An isoleucine, set in a loop among mostly polar residues, marks the site considered here on an EssD-like domain protein (type VII secretion system) from Brachyspira. The binder is a nanobody, and both chains are numbered sequentially, without an antibody numbering scheme. All structures and binding effects come from computation, not experiment.

Target sequence: MKKYIFYLMSIFFLLSCKTSMVYNIKGNDDRSHFVKIDRVEYLKPNIKYNIDGTEYNTDTLSRIYKVTRKNSLILSNAKRNNYAQKKIVELYGIKGCDHGGHIIGRQFGGSPNIDNLIPINKSLNIGEMRKTEMEWRDNLNEGNEIKDIIINIEYIYTNMRPNIIKINYTVEKYNTNYKVIKIFTNIAETNN

Starting nanobody: QVQLQESGGGLVQAGGSLRLSCAVSGSTSNIYRTGWYRQAPGKQREFVASINSNGYLSYRDSVKGRFTISRDNAKNTVYLQMNSLKPEDTAVYYCNARVQSSDPGKSGDRYWGQGTQVTVSS

Predicted structure:
Amino acid sequence: MKKYIFYLMSIFFLLSCKTSMVYNIKGNDDRSHFVKIDRVEYLKPNIKYNIDGTEYNTDTLSRIYKVTRKNSLILSNAKRNNYAQKKIVELYGIKGCDHGGHIIGRQFGGSPNIDNLIPINKSLNIGEMRKTEMEWRDNLNEGNEIKDIIINIEYIYTNMRPNIIKINYTVEKYNTNYKVIKIFTNIAETNN
Amino acid sequence: QVQLQESGGGLVQAGGSLRLSCAVSGSTSNIYRTGWYRQAPGKQREFVASINSNGYLSYRDSVKGRFTISRDNAKNTVYLQMNSLKPEDTAVYYCNARVQSSDPGKSGDRYWGQGTQVTVSS
Repeated sequence: MKKYIFYLMSIFFLLSCKTSMVYNIKGNDDRSHFVKIDRVEYLKPNIKYNIDGTEYNTDTLSRIYKVTRKNSLILSNAKRNNYAQKKIVELYGIKGCDHGGHIIGRQFGGSPNIDNLIPINKSLNIGEMRKTEMEWRDNLNEGNEIKDIIINIEYIYTNMRPNIIKINYTVEKYNTNYKVIKIFTNIAETNN
Repeated sequence: QVQLQESGGGLVQAGGSLRLSCAVSGSTSNIYRTGWYRQAPGKQREFVASINSNGYLSYRDSVKGRFTISRDNAKNTVYLQMNSLKPEDTAVYYCNARVQSSDPGKSGDRYWGQGTQVTVSS
């Protein structure tokens, strides 16, 4: 019994030694971080992909769990993609209760595609998430920087819908800087 | 490394105009924001205007509609056109550049010029 358990533990250690594939995305036509199944695009599992200086990480279930950016956000006039926002809610959200939320907002040059979208509770998206993005926009418009961004996205077991969103960043002003931590619970609401 | 050289400052009467220039040289390919700050005697340095590598413009509220930032990529020069100048615009004006780090594990640097004096008489 003890010898058999030791062999099983050794096998698990060997199987857990994997390396992530890394994709440096070069323009809109580079879809190498996706796999297509029945004409639907899905993120590849266990990868890193870089888009315009932002790094994204997927777990073994192809869920985005960590997003990082060292350099400051840059304000942009980019337009939304309504189809992709509806798609992420259809795939992994609660229709009628969630929005397709950008991890890095379009006003900061974030991708319009499902590689930068998660389902977010409507009230959270238009409330505290929007407030955070407004703080970023206002700082950038005042000549400050929003940098050292780390967004951790936590899930419950095998659920494809995010449970907790933790946002860390540095606000750098001309003569001072400070770190900010925000933690949001992505409440799963049901139909009324 | 990035070098910044300001020019175009001087003395002007209220209501007048000046055009500041910032010549940018050195390793310019990673610059994502170039802009202007100013500092009046006894005051903190404050943001005036900036232009991002993607062309996005930002202005301090008190200068909106009077100041215009622009860039000439052929000359590697950023301009600040200052119209309808007021005595409260009197300050040393500094050019600033922000670079992305080429090292993926590091934030980029900030670079400053030496400043150019703008004096607006009443």

The nanobody's CDR1 and CDR2 lie against the target loop around that isoleucine, Ile74, while CDR3 reaches target Asn71, Glu145 and Glu172. Substitutions are always in the nanobody, and each mutant is built from the template, the best design up to that point.

## Mutant 1: Asn54Gln, Tyr56Trp, Gly108Tyr

In CDR2, Asn54 hydrogen-bonds to the backbone of target Leu75, and Tyr56 rests against target Leu75, Ser76 and Asn77. In CDR3, the Gly108 backbone bonds to target Asn71. Relative to the template, the triple mutant is predicted to bind far worse. It cannot be placed reliably on the target. Larger side chains may crowd the interface, but none can be singled out.

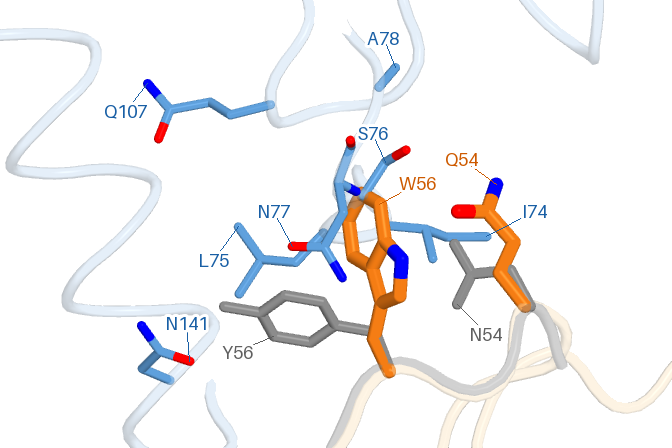
Tyr56Trp and Asn54Gln, laid onto the template's pose near Ile74, Leu75, Ser76 and Asn77, with old side chains gray, new ones orange and target residues blue. Only one of the repeated predictions is pictured each time, with dashes for its possible hydrogen bonds; only those that persist from model to model count as bonds in the text.

## Mutant 2: Tyr32Asn

Tyr32, in CDR1, touches target Ile74 and hydrogen-bonds to target Glu145. Against the target, the Tyr32Asn form performs better in the model and becomes the template. Asparagine keeps the Ile74 contact but loses the hydrogen bond. The contacts do not explain the gain, though the ring may be too bulky here.

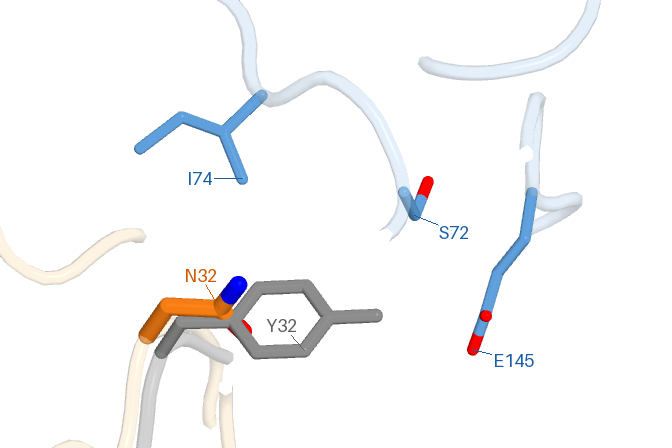
Tyr32Asn beside target Ser72, Ile74 and Glu145.

## Mutant 3: Arg110Lys

In the current template, CDR3 residue Arg110 only grazes target Glu145, Glu172, Lys173 and Tyr174. For the Arg110Lys variant, predicted binding improves, and the substitution is carried forward. Lysine forms salt bridges with both glutamates, despite the like charge of nearby target Lys147. Its compact charged tip probably fits between the acids more readily than arginine's broad one.

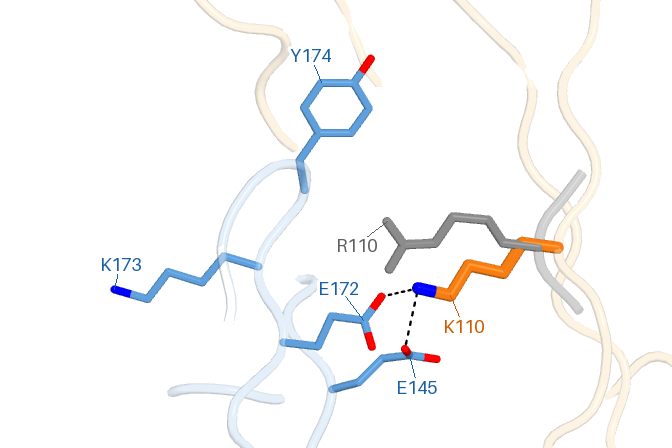
Arg110Lys with target Glu145, Glu172, Lys173 and Tyr174.

## Mutant 4: Asn32Leu, Asn52Gln, Ser58Ile

Asn32 now just brushes target Ile74. In CDR2, Asn52 contacts Ile74 and bonds to the target's Leu75 backbone, while Ser58 bonds to target Asn141. Together these substitutions make the modelled interaction stronger, and all three enter the template.

Leu32 settles against target Ser72 and Ile74. Gln52 keeps the earlier contacts and adds packing against Leu75, while Ile58 trades its predecessor's hydrogen bond for packing against Leu75 and Asn141. Nanobody Arg33 also gains a salt bridge to target Glu145, although some hydrogen bonds elsewhere disappear. Better burial of the greasy Ile74 and Leu75 side chains is a plausible cause, but this mutant cannot apportion the credit.

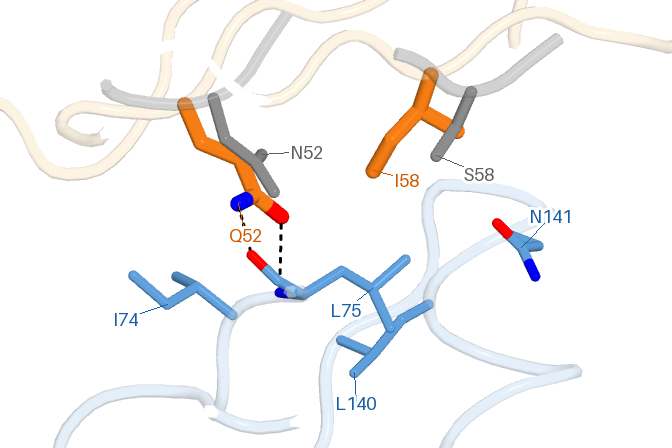
Ser58Ile and Asn52Gln with target Ile74, Leu75, Leu140 and Asn141.

## Mutant 5: Asn54Gly, Ile58Val, Lys106Tyr

Asn54 contacts target Ile74 and the Leu75 backbone, Ile58 spans target Leu75 and Asn141, and CDR3 residue Lys106 skims target Lys70 and Asn71. This mutant is expected to bind far worse than the template. Gly54 makes no lasting contact, Val58 falls short of Leu75, and neighboring Gln52 loses its hold on the loop. Tyr106 stays peripheral, so the trimmed CDR2 side chains are the likelier cause.

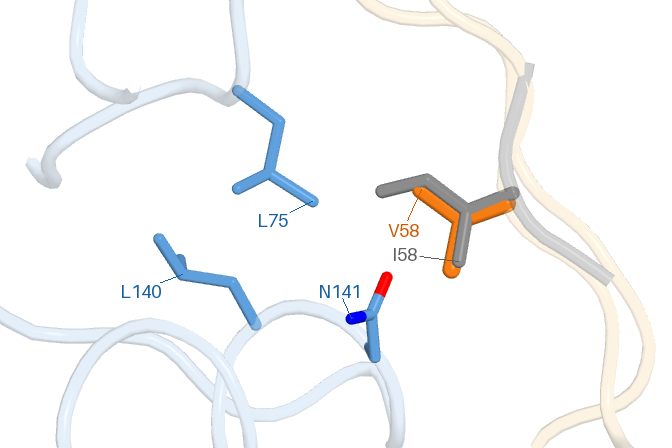
Ile58Val near target Leu75, Leu140 and Asn141.

## Mutant 6: Lys110Asp

Lys110 forms a salt bridge with target Glu172. The Lys110Asp form performs far worse than the template in the model. Aspartate sets a negative charge beside Glu172, presumably turning attraction into repulsion. Nanobody Leu32 and Asn54 also lose contact with target Ile74, suggesting that the disturbance spreads across the interface.

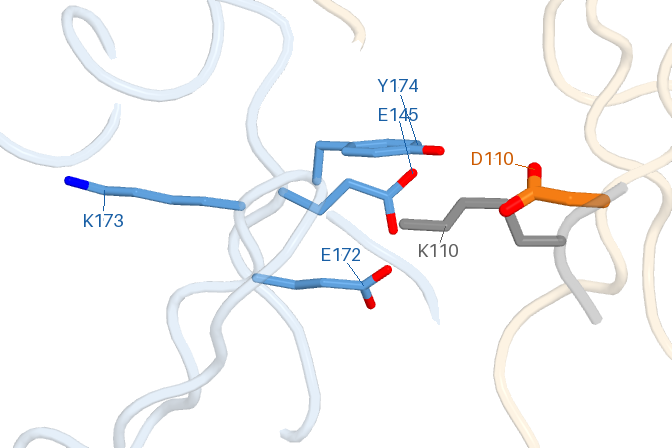
Lys110Asp facing target Glu145, Glu172, Lys173 and Tyr174.

## Mutant 7: Arg33Leu

Arg33, in CDR1, pairs with target Glu145. For the Arg33Leu variant, computed binding deteriorates. Leucine finds no stable partner, as might be expected of a nonpolar group near an acid. Nanobody Lys110 picks up a salt bridge to Glu145, apparently without making up the loss.

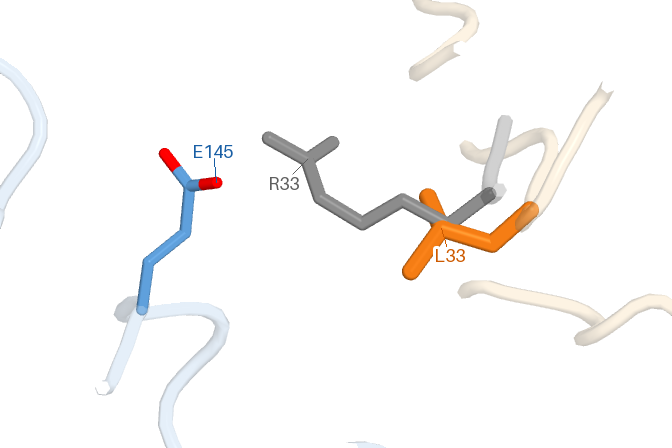
Arg33Leu and target Glu145.

## Mutant 8: Lys106Ser

Lys106 makes only glancing contact with target Lys70 and Asn71. Lys106Ser leaves the predicted interaction about as strong as before, and the template stands. Serine still brushes Lys70, and the backbone bond from nanobody Gly108 to Asn71 lapses without evident cost. Side chain 106 seems to contribute little.

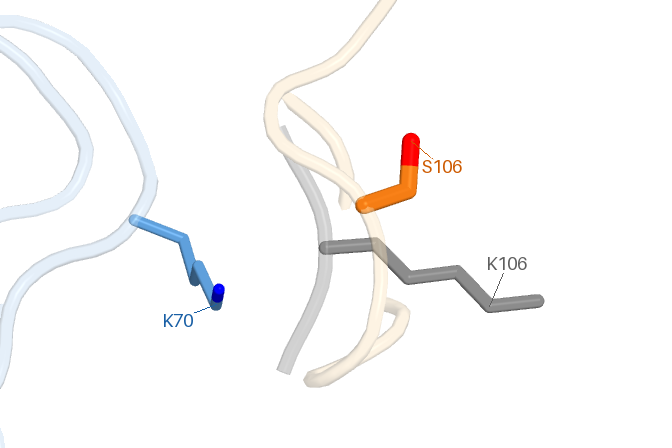
Lys106Ser beside target Lys70.

## Mutant 9: Ser101Thr

Ser101, in CDR3, hydrogen-bonds through its backbone to target Asn71. The Ser101Thr mutant is predicted to bind about the same as the template and is not adopted. Threonine keeps the bond, which belongs to the main chain and is probably indifferent to an added methyl group.

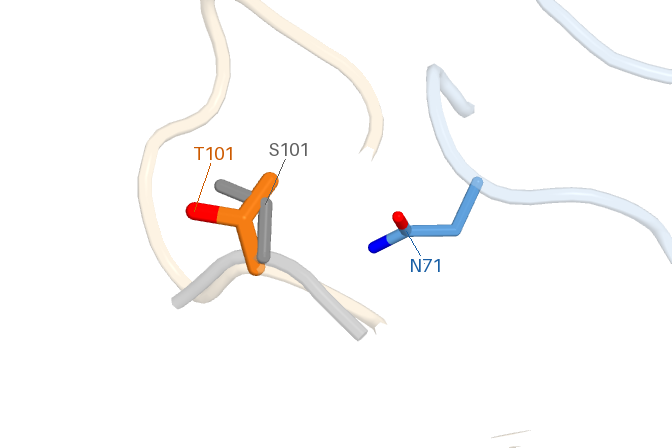
Ser101Thr beside target Asn71.

## Mutant 10: Asn54Ala

Asn54 lies against target Ile74 and bonds to the Leu75 backbone. In the model, the Asn54Ala form performs far worse than the template. Alanine loses both interactions and merely grazes target Leu75 and Ser76, while nanobody Gln52 loses its packing against Ile74 and Leu75. This single substitution suggests that the asparagine helps seat CDR2 on the target loop.

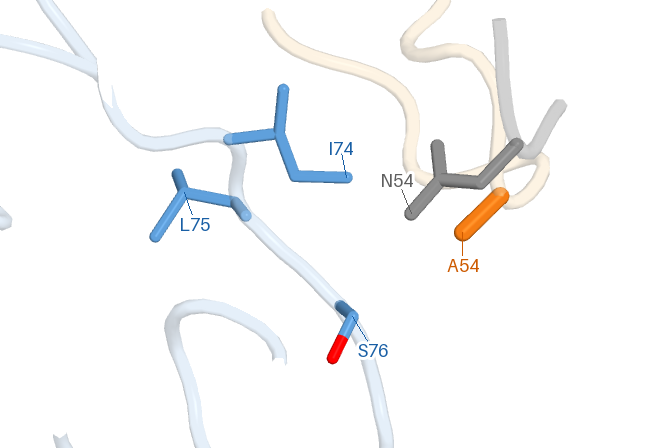
Asn54Ala with target Ile74, Leu75 and Ser76.

## Mutant 11: Asn54Thr, Ile58Thr, Arg98Asn

Asn54 and Ile58 engage the target around Leu75, and CDR3 residue Arg98 forms salt bridges with target Glu145 and Glu172. For this variant, predicted binding deteriorates sharply. Thr54 preserves the bond to the Leu75 backbone, but Thr58 no longer reaches Leu75. Asn98 offers only a hydrogen bond to Glu145, and nanobody Arg33 loses its salt bridge there. Lost charge pairing and lost packing may both contribute.

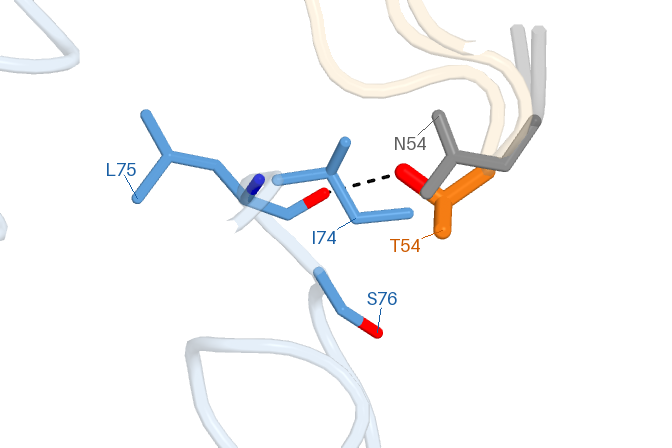
Asn54Thr with target Ile74, Leu75 and Ser76.

## Mutant 12: Gly105Ile, Gly108Ala, Lys110Tyr

Within CDR3, Gly105 skims target Lys70, the Gly108 backbone bonds to target Asn71, and Lys110 pairs with target Glu172. These substitutions make the computed interaction much weaker. Ile105 remains peripheral, Ala108 keeps the backbone bond, and Tyr110 meets Glu172 with packing and a hydrogen bond in place of a salt bridge. Nanobody Leu32 and Asn54 slip off target Ile74. Either the missing charge or the loss of flexible glycines could be responsible.

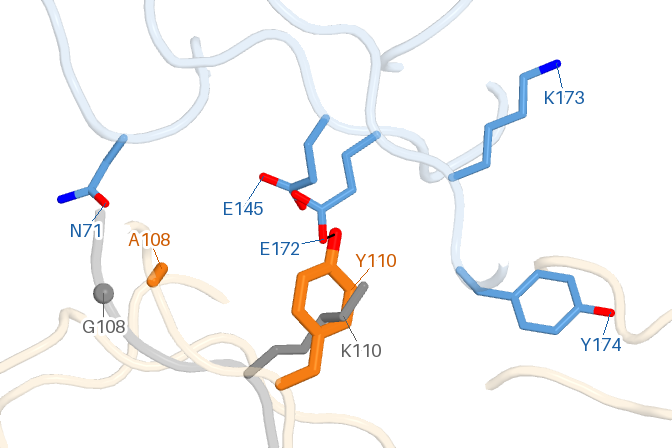
Lys110Tyr and Gly108Ala with target Asn71, Glu145 and Glu172.

## Mutant 13: Ser53Tyr

Ser53, in CDR2, lies at the edge of target Ile74. Relative to the template, Ser53Tyr is expected to bind about the same, and it is not retained. The ring rests against Ile74, but nanobody Asn54 gives up its own contact there, so the exchange may simply cancel out.

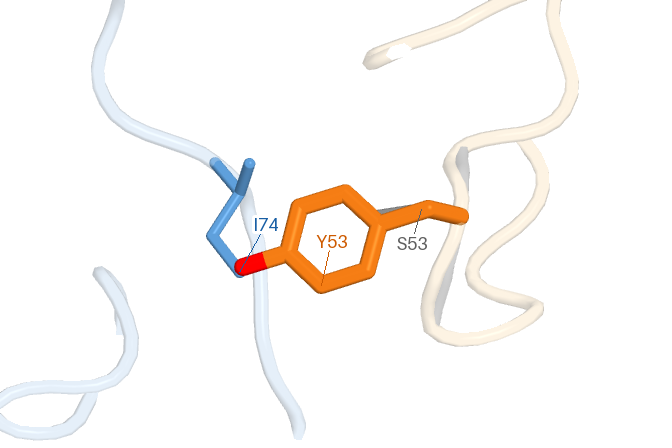
Ser53Tyr beside target Ile74.

## Mutant 14: Gly108Asn

Gly108 meets target Asn71 through a backbone hydrogen bond. The Gly108Asn form performs far worse than the template in the model. Asparagine keeps that bond and adds side-chain bonding and packing with Asn71. However, nanobody Leu32 loses target Ser72 and Ile74, and Gln52 loses its packing against target Leu75. A side chain here may shift the nanobody off more valuable contacts, which would also fit the mutants carrying Tyr108 and Ala108.

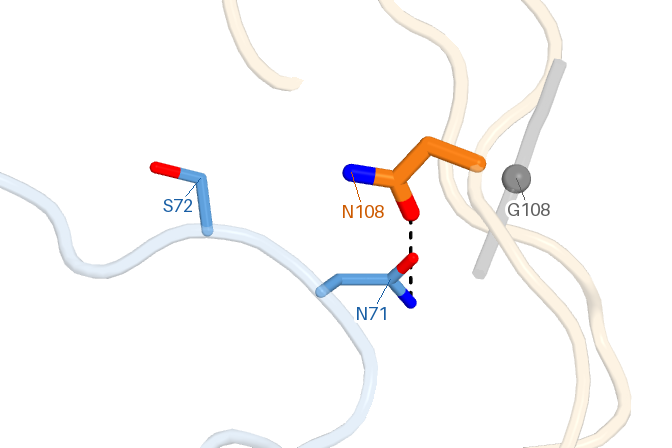
Gly108Asn with target Asn71 and Ser72.

## Mutant 15: Val99Gln

Val99, in CDR3, has only marginal contact with target Asn71. For the Val99Gln variant, predicted binding is essentially unchanged, so valine stays. Glutamine is equally remote, which probably explains the tolerance, and new packing between nanobody Arg33 and target Glu145 brings no clear benefit.

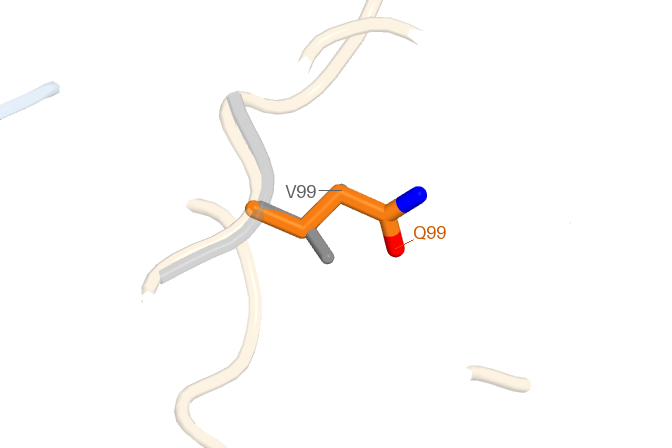
Val99Gln, with no target residue close enough to be drawn.

## Mutant 16: Asn54Trp, Pro104Gln, Lys106Asp

Asn54 engages target Ile74 and Leu75, whereas CDR3 residues Pro104 and Lys106 only brush the target near Lys70. These substitutions make the modelled interaction far weaker, and no dependable binding arrangement emerges. Tryptophan may be too large for the asparagine's place, although the CDR3 changes cannot be ruled out.

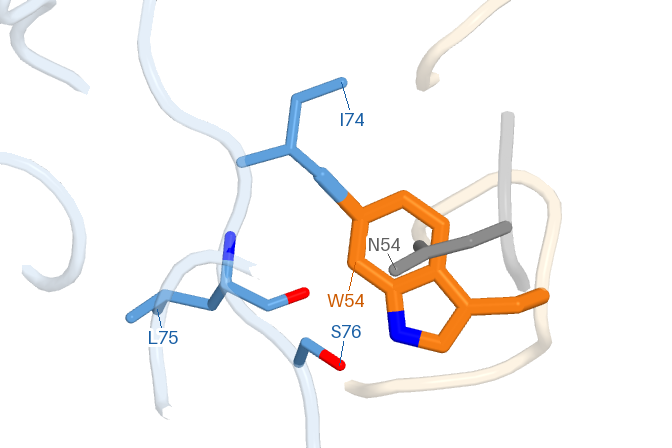
Asn54Trp near target Ile74, Leu75 and Ser76.

## Mutant 17: Ile58Ser

Ile58 lies against target Leu75 and Asn141, and this substitution restores the starting residue. Relative to the template, Ile58Ser is predicted to bind far worse. Serine regains the hydrogen bond to Asn141 but loses the packing, and nanobody Leu32 and Asn54 lose contacts with the target loop. Covering Leu75 appears to be worth more than that bond, consistent with the valine and threonine mutants, which also fail to reach it.

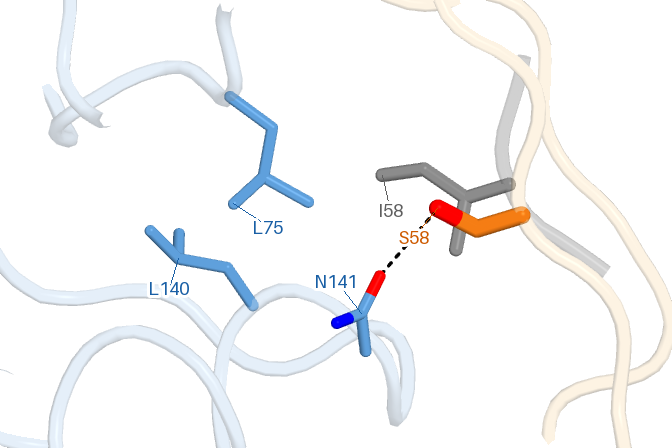
Ile58Ser with target Leu75, Leu140 and Asn141.

## What the target wants

The best design overall is mutant 4, which differs from the start by Tyr32Leu, Asn52Gln, Ser58Ile and Arg110Lys. It is predicted to bind far better than the starting nanobody, with a confidently modelled interface.

Final sequence: QVQLQESGGGLVQAGGSLRLSCAVSGSTSNILRTGWYRQAPGKQREFVASIQSNGYLIYRDSVKGRFTISRDNAKNTVYLQMNSLKPEDTAVYYCNARVQSSDPGKSGDKYWGQGTQVTVSS

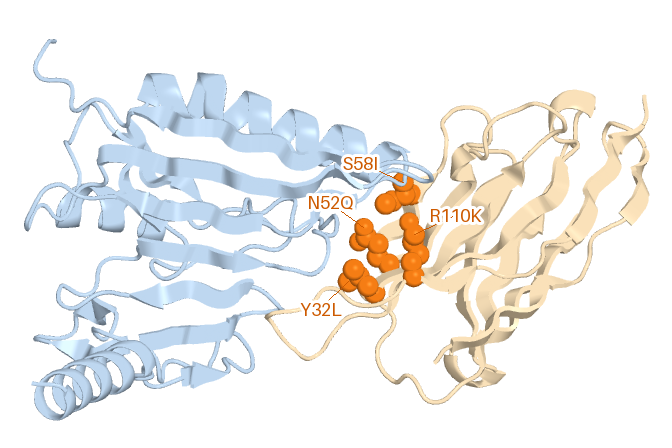
The final complex, with the target pale blue, the nanobody pale orange and the side chains that differ from the start as orange spheres.

The predictions favor a binder that covers target Ile74 and Leu75 with nonpolar surface while hydrogen-bonding to the Leu75 backbone. Nanobody Ile58 and Asn54 have the clearest support in these roles. Leu32 and Gln52 serve the same patch, though neither is tested alone.

Opposite target Glu145 and Glu172, the predictions favor positive charge: arginine at nanobody position 33, lysine at 110 and, on less direct evidence, arginine at 98. Target Asn71 is met largely by the CDR3 backbone, with glycine preferred at 108. Framework residues Tyr37, Phe47, Arg45 and Trp112 complete the interface around target Gly143 and Tyr174, but their preferences are untested.

Nanobody positions 53, 99, 101 and 106 tolerate the single substitutions tried, without predicted gain. The changes to avoid are an acid at 110, loss of the charge at 33, a shortened side chain at 54 or 58, and added bulk at 108, where new local contacts can come at the expense of those with target Ile74 and Leu75.